Biochemist: The target is an anti-sigma factor antagonist. Where does the antibody Fv sit on it?

Structural biologist: Against two helices and neighbouring loops. All structures and binding effects here are computed, not observed.

Biochemist: Numbering runs sequentially along each chain.

The target: MALPQLNVHRHDRNTHALLTLAGEIDLTTAPLVRAALTECLRDGIRTVDVDLTAITFCDGSGLNAFLTAYQIAHEAGTTVQLHHPPPPTARVIEITGSGFLLHELHALPRTPAARRVPAASGGAL

The starting Fv: VH: QVQLVQSGAEVKKPGASVKVSCETSGYTFITYRLSWVRQAPGHGLEWMGWILPALDVENYAQKLQGRVTMTTDTSTSTAYMELRSLRSDDTAVYYCARMIKNDFAIDYWGQGTLVTVSS VL: DIQMTQSPSSVSASVGDRVTITCRASQGIDNFLAWFQHKPGKAPKLLIYAASNLQSGVPSRFSGSGSGTDFTLTISSLQPEDFATYYCQQSDSARLTFGQGTRLEIK

The two are predicted to dock like this:
Amino acid sequence: MALPQLNVHRHDRNTHALLTLAGEIDLTTAPLVRAALTECLRDGIRTVDVDLTAITFCDGSGLNAFLTAYQIAHEAGTTVQLHHPPPPTARVIEITGSGFLLHELHALPRTPAARRVPAASGGAL
Amino acid sequence: QVQLVQSGAEVKKPGASVKVSCETSGYTFITYRLSWVRQAPGHGLEWMGWILPALDVENYAQKLQGRVTMTTDTSTSTAYMELRSLRSDDTAVYYCARMIKNDFAIDYWGQGTLVTVSS
Amino acid sequence: DIQMTQSPSSVSASVGDRVTITCRASQGIDNFLAWFQHKPGKAPKLLIYAASNLQSGVPSRFSGSGSGTDFTLTISSLQPEDFATYYCQQSDSARLTFGQGTRLEIK
């Protein structure tokens, strides 16, 4: 029995949900993220923020499997945004053509450490 | 143009079940939540629940938990509402209704289906 | 669940009158409120969404205002076709709730 290689934690405030991911995103773990997003839609969440600070591995196959569920959420009117990807994860997101999910990173110069640092306070929504 | 066309009126005995259909057209069926709302004679509108067909997820009114099931057939863009263990106070007009994305107001309604529960 | 309370329960008015109907939510719902018109034998019809936005095809004599917990539907000059029951609906929670309705009768 393999130990879980991805942990997904959810914290809600009103109709906003923060999903904190820790570990690895690949084909075997993507279903955990997909299930969490599906439950957000069941609960009527309007905005899902995904915190990637603690992601240690991400490949294109795992990310693509998750992005199908994102597409459905987006088409149903739920906003999903990805935050604080470590540099290797951010590169995978760009290569798969999913840079639109990183709107904050893409719209700002990559320098202010303060915008990437207070994950503990952001995670405590 | 958006249309929601419901099945015809039904007469049922207490203890039976009813399944009302709602055939939709004119929009992308699978990405809109579709609500069911009923109105008993002399009463206001009562929300029963909704279904989001793309993910087959539902949310039911608490008072109807265990008695209601909402399903869809995406190949025909049709939604169904089944209400079981019918009682006389379930006599009502039943509406299917499309919800606006990311604002849960209802923008289009079916014509309604009268369900009468009598011995 | 969020409770919605309308007042008055009914109102009798003449053509040309200004009519105001109020709706109160049991908790803050920002501007997530819709108003519907419901005539006997017909499906309800959306009038106002997001508290103040007029649905396409709805006459400009209808208007909505309010935010938070207190909301108002106004008909500025009542017409004969406005005889109906009016409902508010909160749209903040995915678990929808309606006000109990206000019956508008034309003298």
């Amino acid at each position: 029995m393999a130990l879980p290689q991805l942990n997904v934690h959810r914290h809600d405030r009103n109709t906003h949900a923060l999903l904190t991911l820790a570990g690895e995103i690949d084909l075997t773990t993507a279903p955990l993220v997909r299930a969490a997003l599906t439950e957000c839609l069941r609960d009527g969440i309007r905005t899902v923020d995904v915190d990637l600070t603690a992601i240690t591995f991400c490949d294109g196959s795992g990310l693509n499997a998750f992005l199908t569920a994102y597409q459905i959420a987006h088409e149903a009117g739920t906003t999903v945004q990805l935050h604080h990807p470590p540099p290797p994860t951010a590169r995978v997101i760009e290569i798969t053509g999913s840079g639109f999910l990183l709107h904050e990173l893409h719209a700002l110069p990559r320098t202010p450490a303060a915008r990437r640092v207070p994950a503990a306070s952001g995670g405590a929504l | 143009q958006v249309q929601l066309v419901q099945s015809g009126a039904e007469v049922k005995k207490p203890g039976a079940s009813v399944k009302v259909s709602c055939e939709t057209s004119g929009y992308t069926f699978i990405t809109y939540r579709l609500s069911w709302v009923r109105q008993a004679p002399g009463h206001g509108l009562e929300w029963m629940g909704w279904i989001l067909p793309a993910l087959d997820v539902e949310n039911y009114a608490q008072k109807l938990q265990g008695r209601v099931t909402m399903t869809t057939d995406t190949s025909t863009s049709t939604a169904y509402m089944e209400l079981r263990s019918l009682r006389s106070d379930d006599t009502a007009v039943y509406y299917c209704a499309r919800m606006i994305k990311n604002d849960f107001a209802i923008d289009y309604w079916g014509q309604g289906t009268l369900v009468t529960v009598s011995s | 669940d969020i409770q919605m309370t309308q007042s008055p329960s009914s109102v009798s008015a003449s053509v040309g009158d200004r009519v105001t109907i109020t709706c109160r939510a049991s908790q803050g719902i920002d501007n997530f409120l819709a108003w519907f018109q419901h005539k006997p034998g017909k499906a309800p019809k959306l009038l106002i969404y997001a508290a103040s936005n007029l649905q396409s095809g709805v006459p400009s004599r209808f208007s909505g205002s309010g935010s938070g917990t207190d909301f108002t539907l106004t008909i500025s000059s009542l017409q004969p076709e406005d005889f109906a029951t009016y409902y508010c609906q909160q749209s903040d929670s995915a678990r929808l709730t309606f006000g109990q309705g206000t019956r508008l009768e034309i003298k």

Heavy-chain Arg33 hydrogen-bonds to the backbone of target Leu41. Hypothetically, would Arg33→Leu make binding worse or better?

Structural biologist: Worse, by prediction. Leucine only grazes target Ala76, and the pose shifts, probably because a hydrocarbon side chain cannot supply that bond.

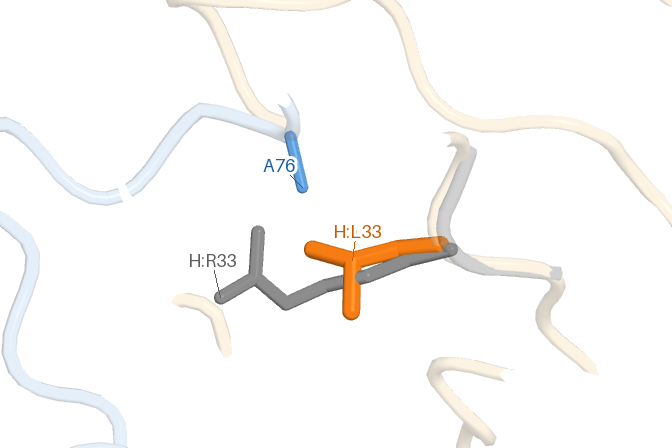
Heavy-chain Arg33→Leu near Ala76, old binder overlaid on the new pose, with old side chain gray, new orange and target blue. Here and below, any dashes link polar atoms that lie close in one sampled model; the discussion ignores those that don't recur across predictions.

Biochemist: Heavy-chain Val57 packs against target Arg42, and Asn59 bonds to its backbone. Do Val57→Gln and Asn59→Glu sacrifice binding strength?

Structural biologist: Yes, heavily, the prediction says. No reliable pose emerges, so the cause is uncertain.

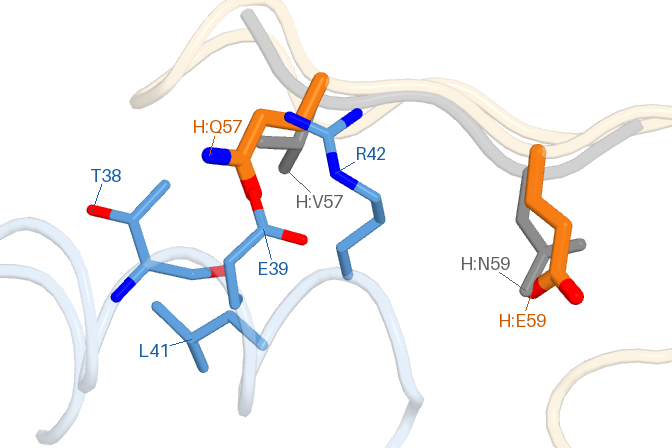
Heavy-chain Val57→Gln and Asn59→Glu near Leu41 and Arg42, overlaid on the earlier pose.

Biochemist: Heavy-chain Thr28 has no stable contact; light-chain Asp92 makes a salt bridge and a backbone bond with target Arg46. Are Thr28→Asn and Asp92→Gln likely to strengthen binding?

Structural biologist: Yes, likely, and this becomes the template, our running best. Asn28 stays uninvolved, while Gln92 keeps only the backbone bond. Heavy-chain Asp103 gains a backbone bond to Arg46, and light-chain Phe32 and Ala94 reach target Thr15 and Asp43. These may outweigh the lost salt bridge.

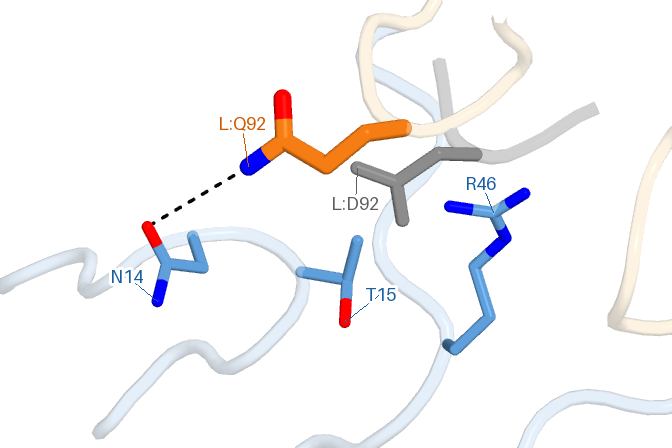
Light-chain Asp92→Gln near Thr15 and Arg46.

Biochemist: Heavy-chain Asn102 bonds to target Arg46 and Gly77. Does Asn102→Arg improve recognition?

Structural biologist: Yes, predicted recognition improves, and the swap joins the template. Arginine keeps those partners and adds hydrogen bonds to the Arg46 backbone and to target strand residues Thr47 and Thr79. Its length and multiple donors probably allow this.

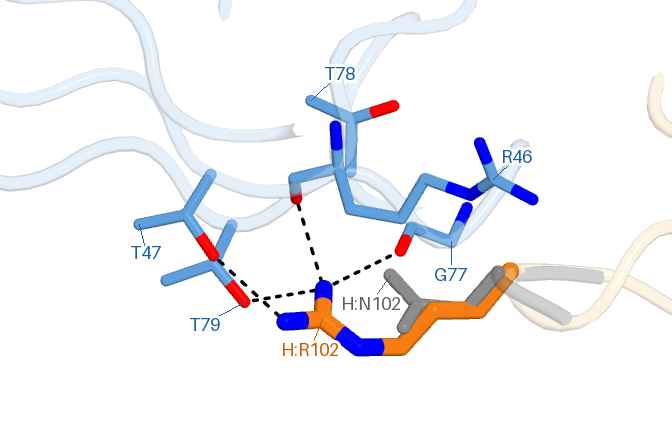
Heavy-chain Asn102→Arg near Arg46, Thr47, Gly77 and Thr79.

Biochemist: Take heavy-chain Val57→Pro and Arg102→Ala, with light-chain Phe32→Met and Ala94→Gly. The old residues touch target Arg42, the Arg46 region, Thr15 and Arg46, and Asp43, respectively. A stronger or weaker candidate?

Structural biologist: Much weaker, it seems. Pro57 broadens its packing, but Met32 loses Thr15, Gly94 hardly reaches Asp43, and Ala102 retains only its backbone bond. Losing the arginine's network plausibly contributes.

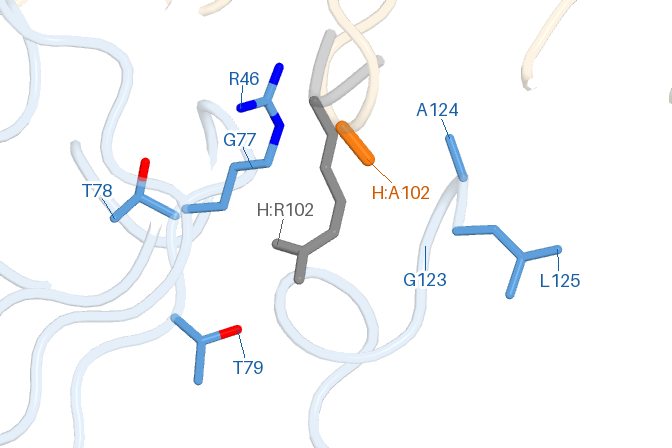
Heavy-chain Arg102→Ala near Arg46, Gly77 and Thr79.

Biochemist: Heavy-chain Phe104 rests against target Gly44 and Arg46. Would Phe104→Met make binding worse or better?

Structural biologist: Neither, in the prediction, so the template stands. Methionine covers both residues, suggesting a ring is unnecessary.

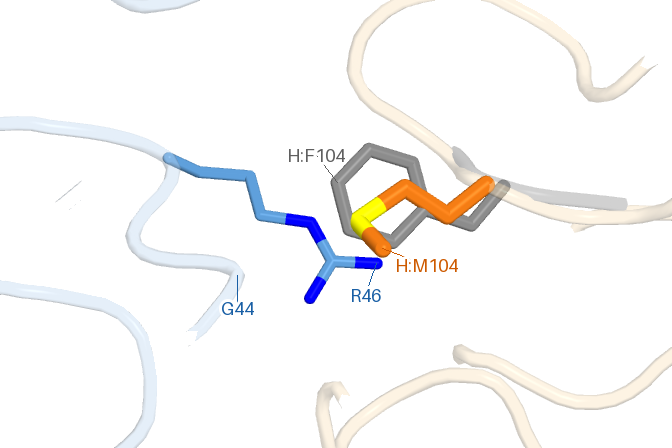
Heavy-chain Phe104→Met near Gly44 and Arg46.

Biochemist: Consider heavy-chain Arg33→His, Arg102→Lys and Asp103→Ser, with light-chain Phe32→Asp. Arg33 holds target Leu41; the others meet Arg46. Do these sacrifice strength?

Structural biologist: Yes, predicted strength falls sharply. Asp32 gains a salt bridge to Arg46, but Lys102 and Ser103 merely brush it, and His33 loses Leu41. One charge pair apparently cannot replace those hydrogen bonds.

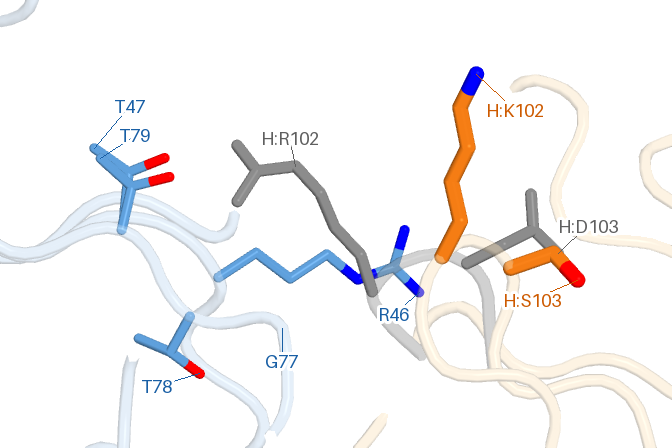
Heavy-chain Arg102→Lys and Asp103→Ser near Arg46, Thr47 and Thr79.

Biochemist: Heavy-chain Leu52 touches target Ala76, and Asp103 bonds to Arg46. Are Leu52→Glu and Asp103→Glu, with light-chain Phe32→Met and Ala94→Val at the Arg46 and Asp43 contacts, likely to strengthen binding?

Structural biologist: No, they probably weaken it greatly. Val94 adds target Gly44, but the other three largely disengage, and heavy-chain Arg33 loses its bond. A charge at 52 may suit its nonpolar surroundings poorly.

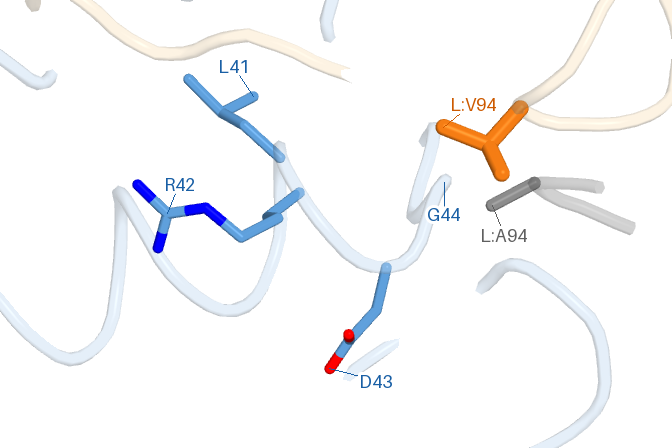
Light-chain Ala94→Val near Asp43 and Gly44.

Biochemist: Light-chain Ser91 bonds through its backbone to target Arg46. Does Ser91→Arg improve recognition?

Structural biologist: No, modelled recognition worsens. The bond survives and light-chain Gln92 gains one to target Asn14, so contacts don't explain it. Positive charge beside Arg46 may be unfavourable.

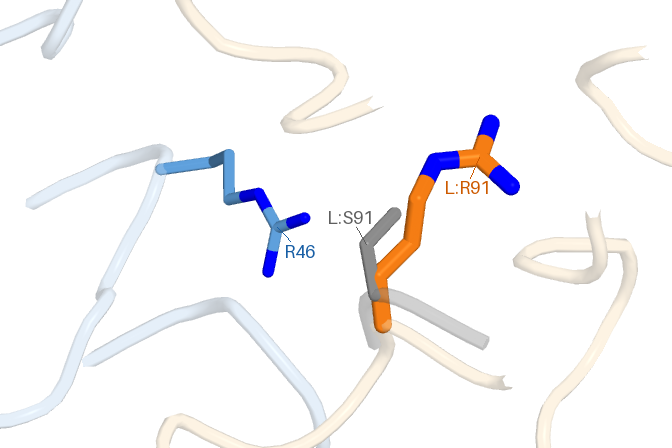
Light-chain Ser91→Arg near Arg46.

Biochemist: Heavy-chain Thr31 lies against target Glu75. Would Thr31→Gln give a stronger or weaker candidate?

Structural biologist: Neither; it seems equivalent and is not kept. Glutamine packs there too, without adding a hydrogen bond.

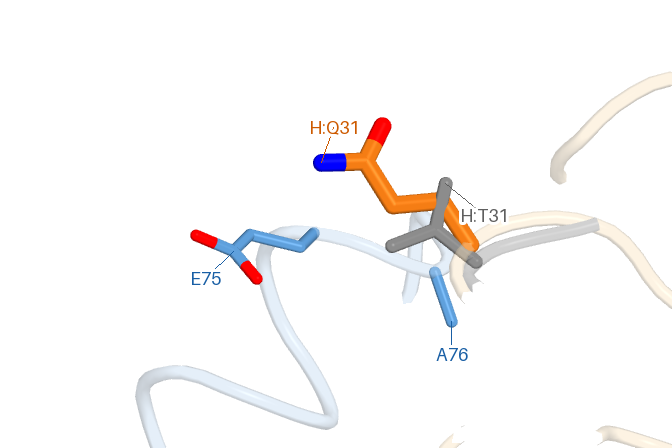
Heavy-chain Thr31→Gln near Glu75 and Ala76.

Biochemist: Light-chain Ala94 touches target Asp43. Hypothetically, would Ala94→Thr bind worse or better?

Structural biologist: Worse, as computed. Threonine trades Asp43 for Gly44; perhaps its branched side chain fits less comfortably.

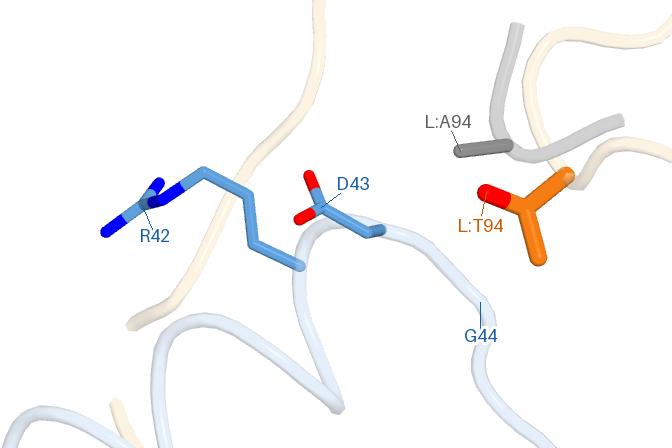
Light-chain Ala94→Thr near Asp43 and Gly44.

Biochemist: Heavy-chain Ala54 grazes target Ile72, while heavy-chain Arg102 and Phe104 and light-chain Gln92 surround Arg46. Do Ala54→Ile, Arg102→Lys, Phe104→Leu and Gln92→Asp sacrifice strength?

Structural biologist: Yes, predicted strength drops. Ile54 nestles against Ile72, but Lys102 loses Thr47 and Gly77, Leu104 loses Gly44, and Asp92 loses Thr15. Lysine seems an incomplete substitute for arginine, though no swap is isolated.

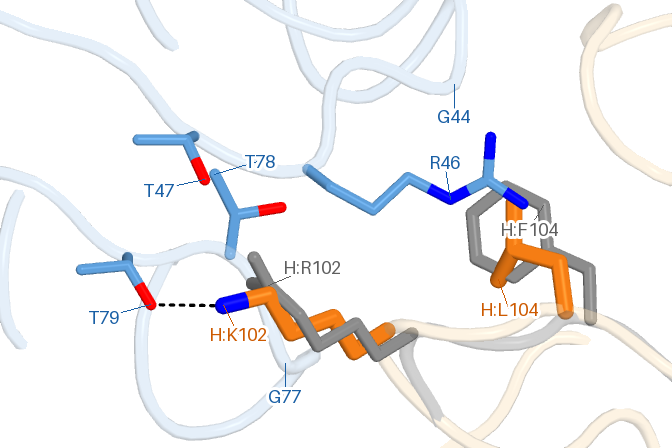
Heavy-chain Arg102→Lys and Phe104→Leu near Gly44, Arg46 and Thr79.

Biochemist: Heavy-chain Leu55 touches target Leu41 and Ile72; Met99 has no lasting contact. Are Leu55→Val and Met99→Leu likely to strengthen binding?

Structural biologist: No, probably neutral, and the template stays. Val55 keeps both hydrophobic contacts despite being smaller, and Leu99 remains uninvolved.

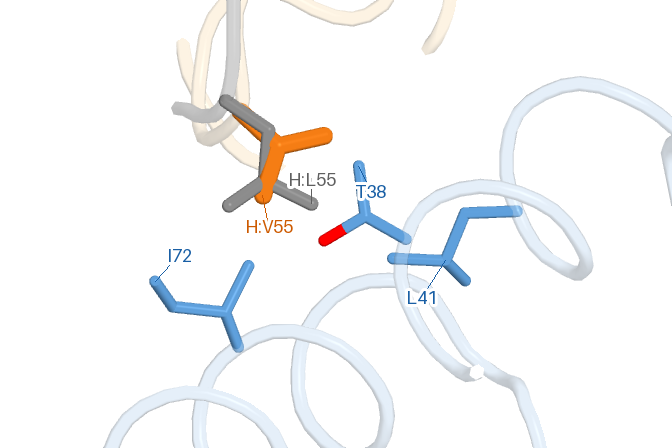
Heavy-chain Leu55→Val near Leu41 and Ile72.

Biochemist: Heavy-chain Arg102 and Asp103 both bond to target Arg46. Do Arg102→Asp and Asp103→Tyr improve recognition?

Structural biologist: No, predicted recognition is far worse. Asp102 disengages, Tyr103 only skims Arg46, and light-chain Gln92 loses its bond. Aspartate is short and lacks side-chain donors for the backbone carbonyls, which may matter more than charge complementarity.

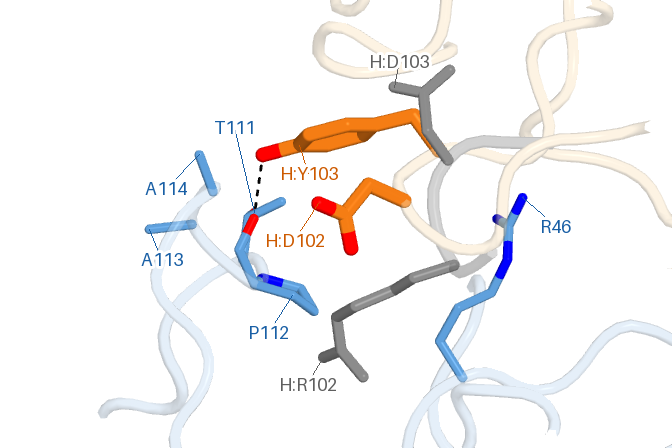
Heavy-chain Arg102→Asp and Asp103→Tyr near Arg46, old binder overlaid on the new pose.

Biochemist: What about heavy-chain Thr31→Tyr, Arg102→Gln and Asp103→Ile, with light-chain Ala94→Asn? Thr31 meets target Glu75, the next two Arg46, and Ala94 Asp43. Stronger or weaker?

Structural biologist: Weaker, it seems. Tyr31 and Asn94 keep their partners, but Gln102 misses the strand threonines and Ile103 loses its bond. Heavy-chain Asn59 and light-chain Gln92 lose bonds too, suggesting a loosened polar network.

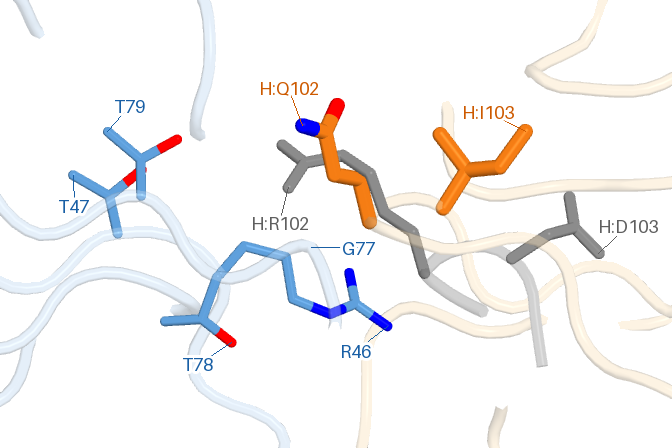
Heavy-chain Arg102→Gln and Asp103→Ile near Arg46, Gly77 and Thr79.

Biochemist: Take heavy-chain Ala54→Ile and Leu55→Val at the target's Leu41–Ile72 patch, Glu58→Thr where the backbone bonds to Arg42, and Phe104→Met at Gly44 and Arg46. Would binding be worse or better?

Structural biologist: Better, by prediction, and all four enter the template. Ile54 takes over Ile72, Val55 keeps Leu41, and heavy-chain Leu52 regains Leu41. Met104 holds its contacts, while Thr58 scarcely reaches Arg42. Improved hydrophobic packing is plausible, but credit cannot go to one swap.

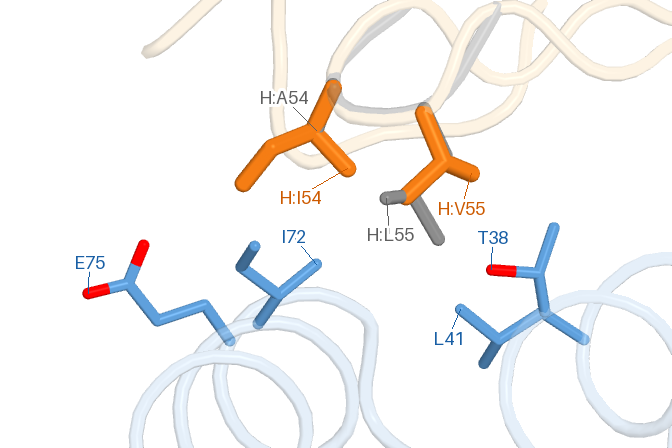
Heavy-chain Leu55→Val and Ala54→Ile near Leu41 and Ile72.

Biochemist: Heavy-chain Leu52 and Ile54 cover target Leu41, Ala76 and Ile72; light-chain Phe32 and Gln92 meet Thr15 and Arg46. Do Leu52→Trp, Ile54→Val, Phe32→Trp and Gln92→Tyr sacrifice strength?

Structural biologist: Yes, the predicted loss is large. Trp32 loses Thr15, yet the other contacts persist and Tyr92 adds a bond to target Asn14. Contacts don't explain this well; the larger rings may cause crowding.

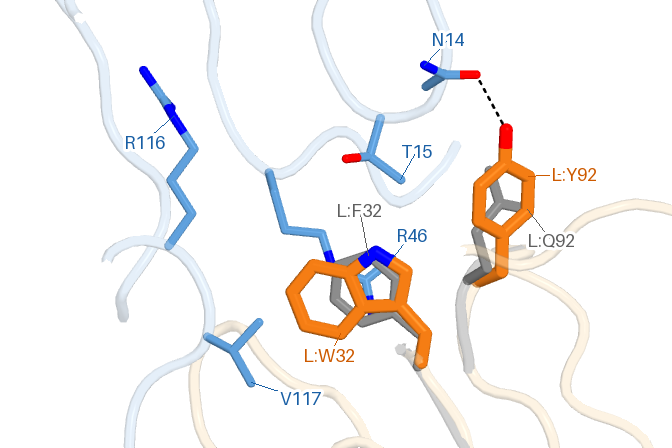
Light-chain Gln92→Tyr and Phe32→Trp near Asn14, Thr15 and Arg46, old binder overlaid on the new pose.

Biochemist: Which design leads overall?

Structural biologist: The template with heavy-chain Thr28→Asn, Ala54→Ile, Leu55→Val, Glu58→Thr, Asn102→Arg and Phe104→Met, plus light-chain Asp92→Gln. It is predicted to bind far better than the start, with a confidently modelled interface.

Its sequence: VH: QVQLVQSGAEVKKPGASVKVSCETSGYNFITYRLSWVRQAPGHGLEWMGWILPIVDVTNYAQKLQGRVTMTTDTSTSTAYMELRSLRSDDTAVYYCARMIKRDMAIDYWGQGTLVTVSS VL: DIQMTQSPSSVSASVGDRVTITCRASQGIDNFLAWFQHKPGKAPKLLIYAASNLQSGVPSRFSGSGSGTDFTLTISSLQPEDFATYYCQQSQSARLTFGQGTRLEIK

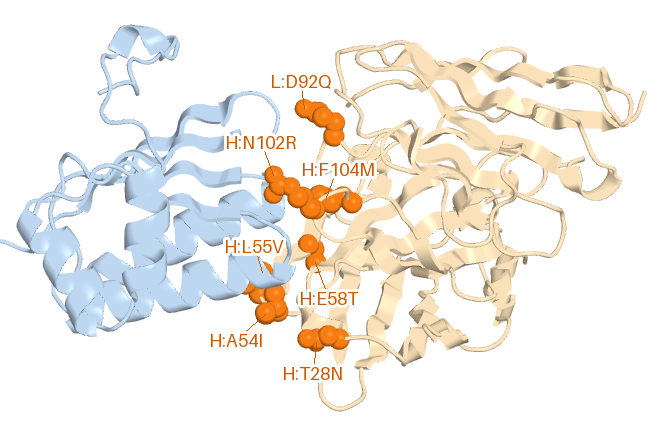
The final complex, target pale blue and binder pale orange, with changed side chains as orange spheres.

Biochemist: What does this target want from a binder?

Structural biologist: The predictions favour surrounding target Arg46 with backbone hydrogen bonds from heavy-chain Arg102 and Asp103 and light-chain Ser91 and Gln92. Light-chain Phe32 and phenylalanine or methionine at heavy-chain 104 pack around it, while Arg102 reaches on to target Thr47, Gly77 and Thr79.

On the helices, they favour aliphatic side chains at heavy-chain 52, 54, 55 and 57, with heavy-chain Arg33, Asn59 and Lys101 bonding to the backbones of target Leu41, Arg42 and Glu75. Light-chain 94 seems best left as alanine.

They disfavour leucine at heavy-chain 33, arginine at light-chain 91 and, on evidence from combined swaps only, replacing heavy-chain Arg102 or Asp103, adding bulky rings, or trading hydrogen bonds for a salt bridge to Arg46.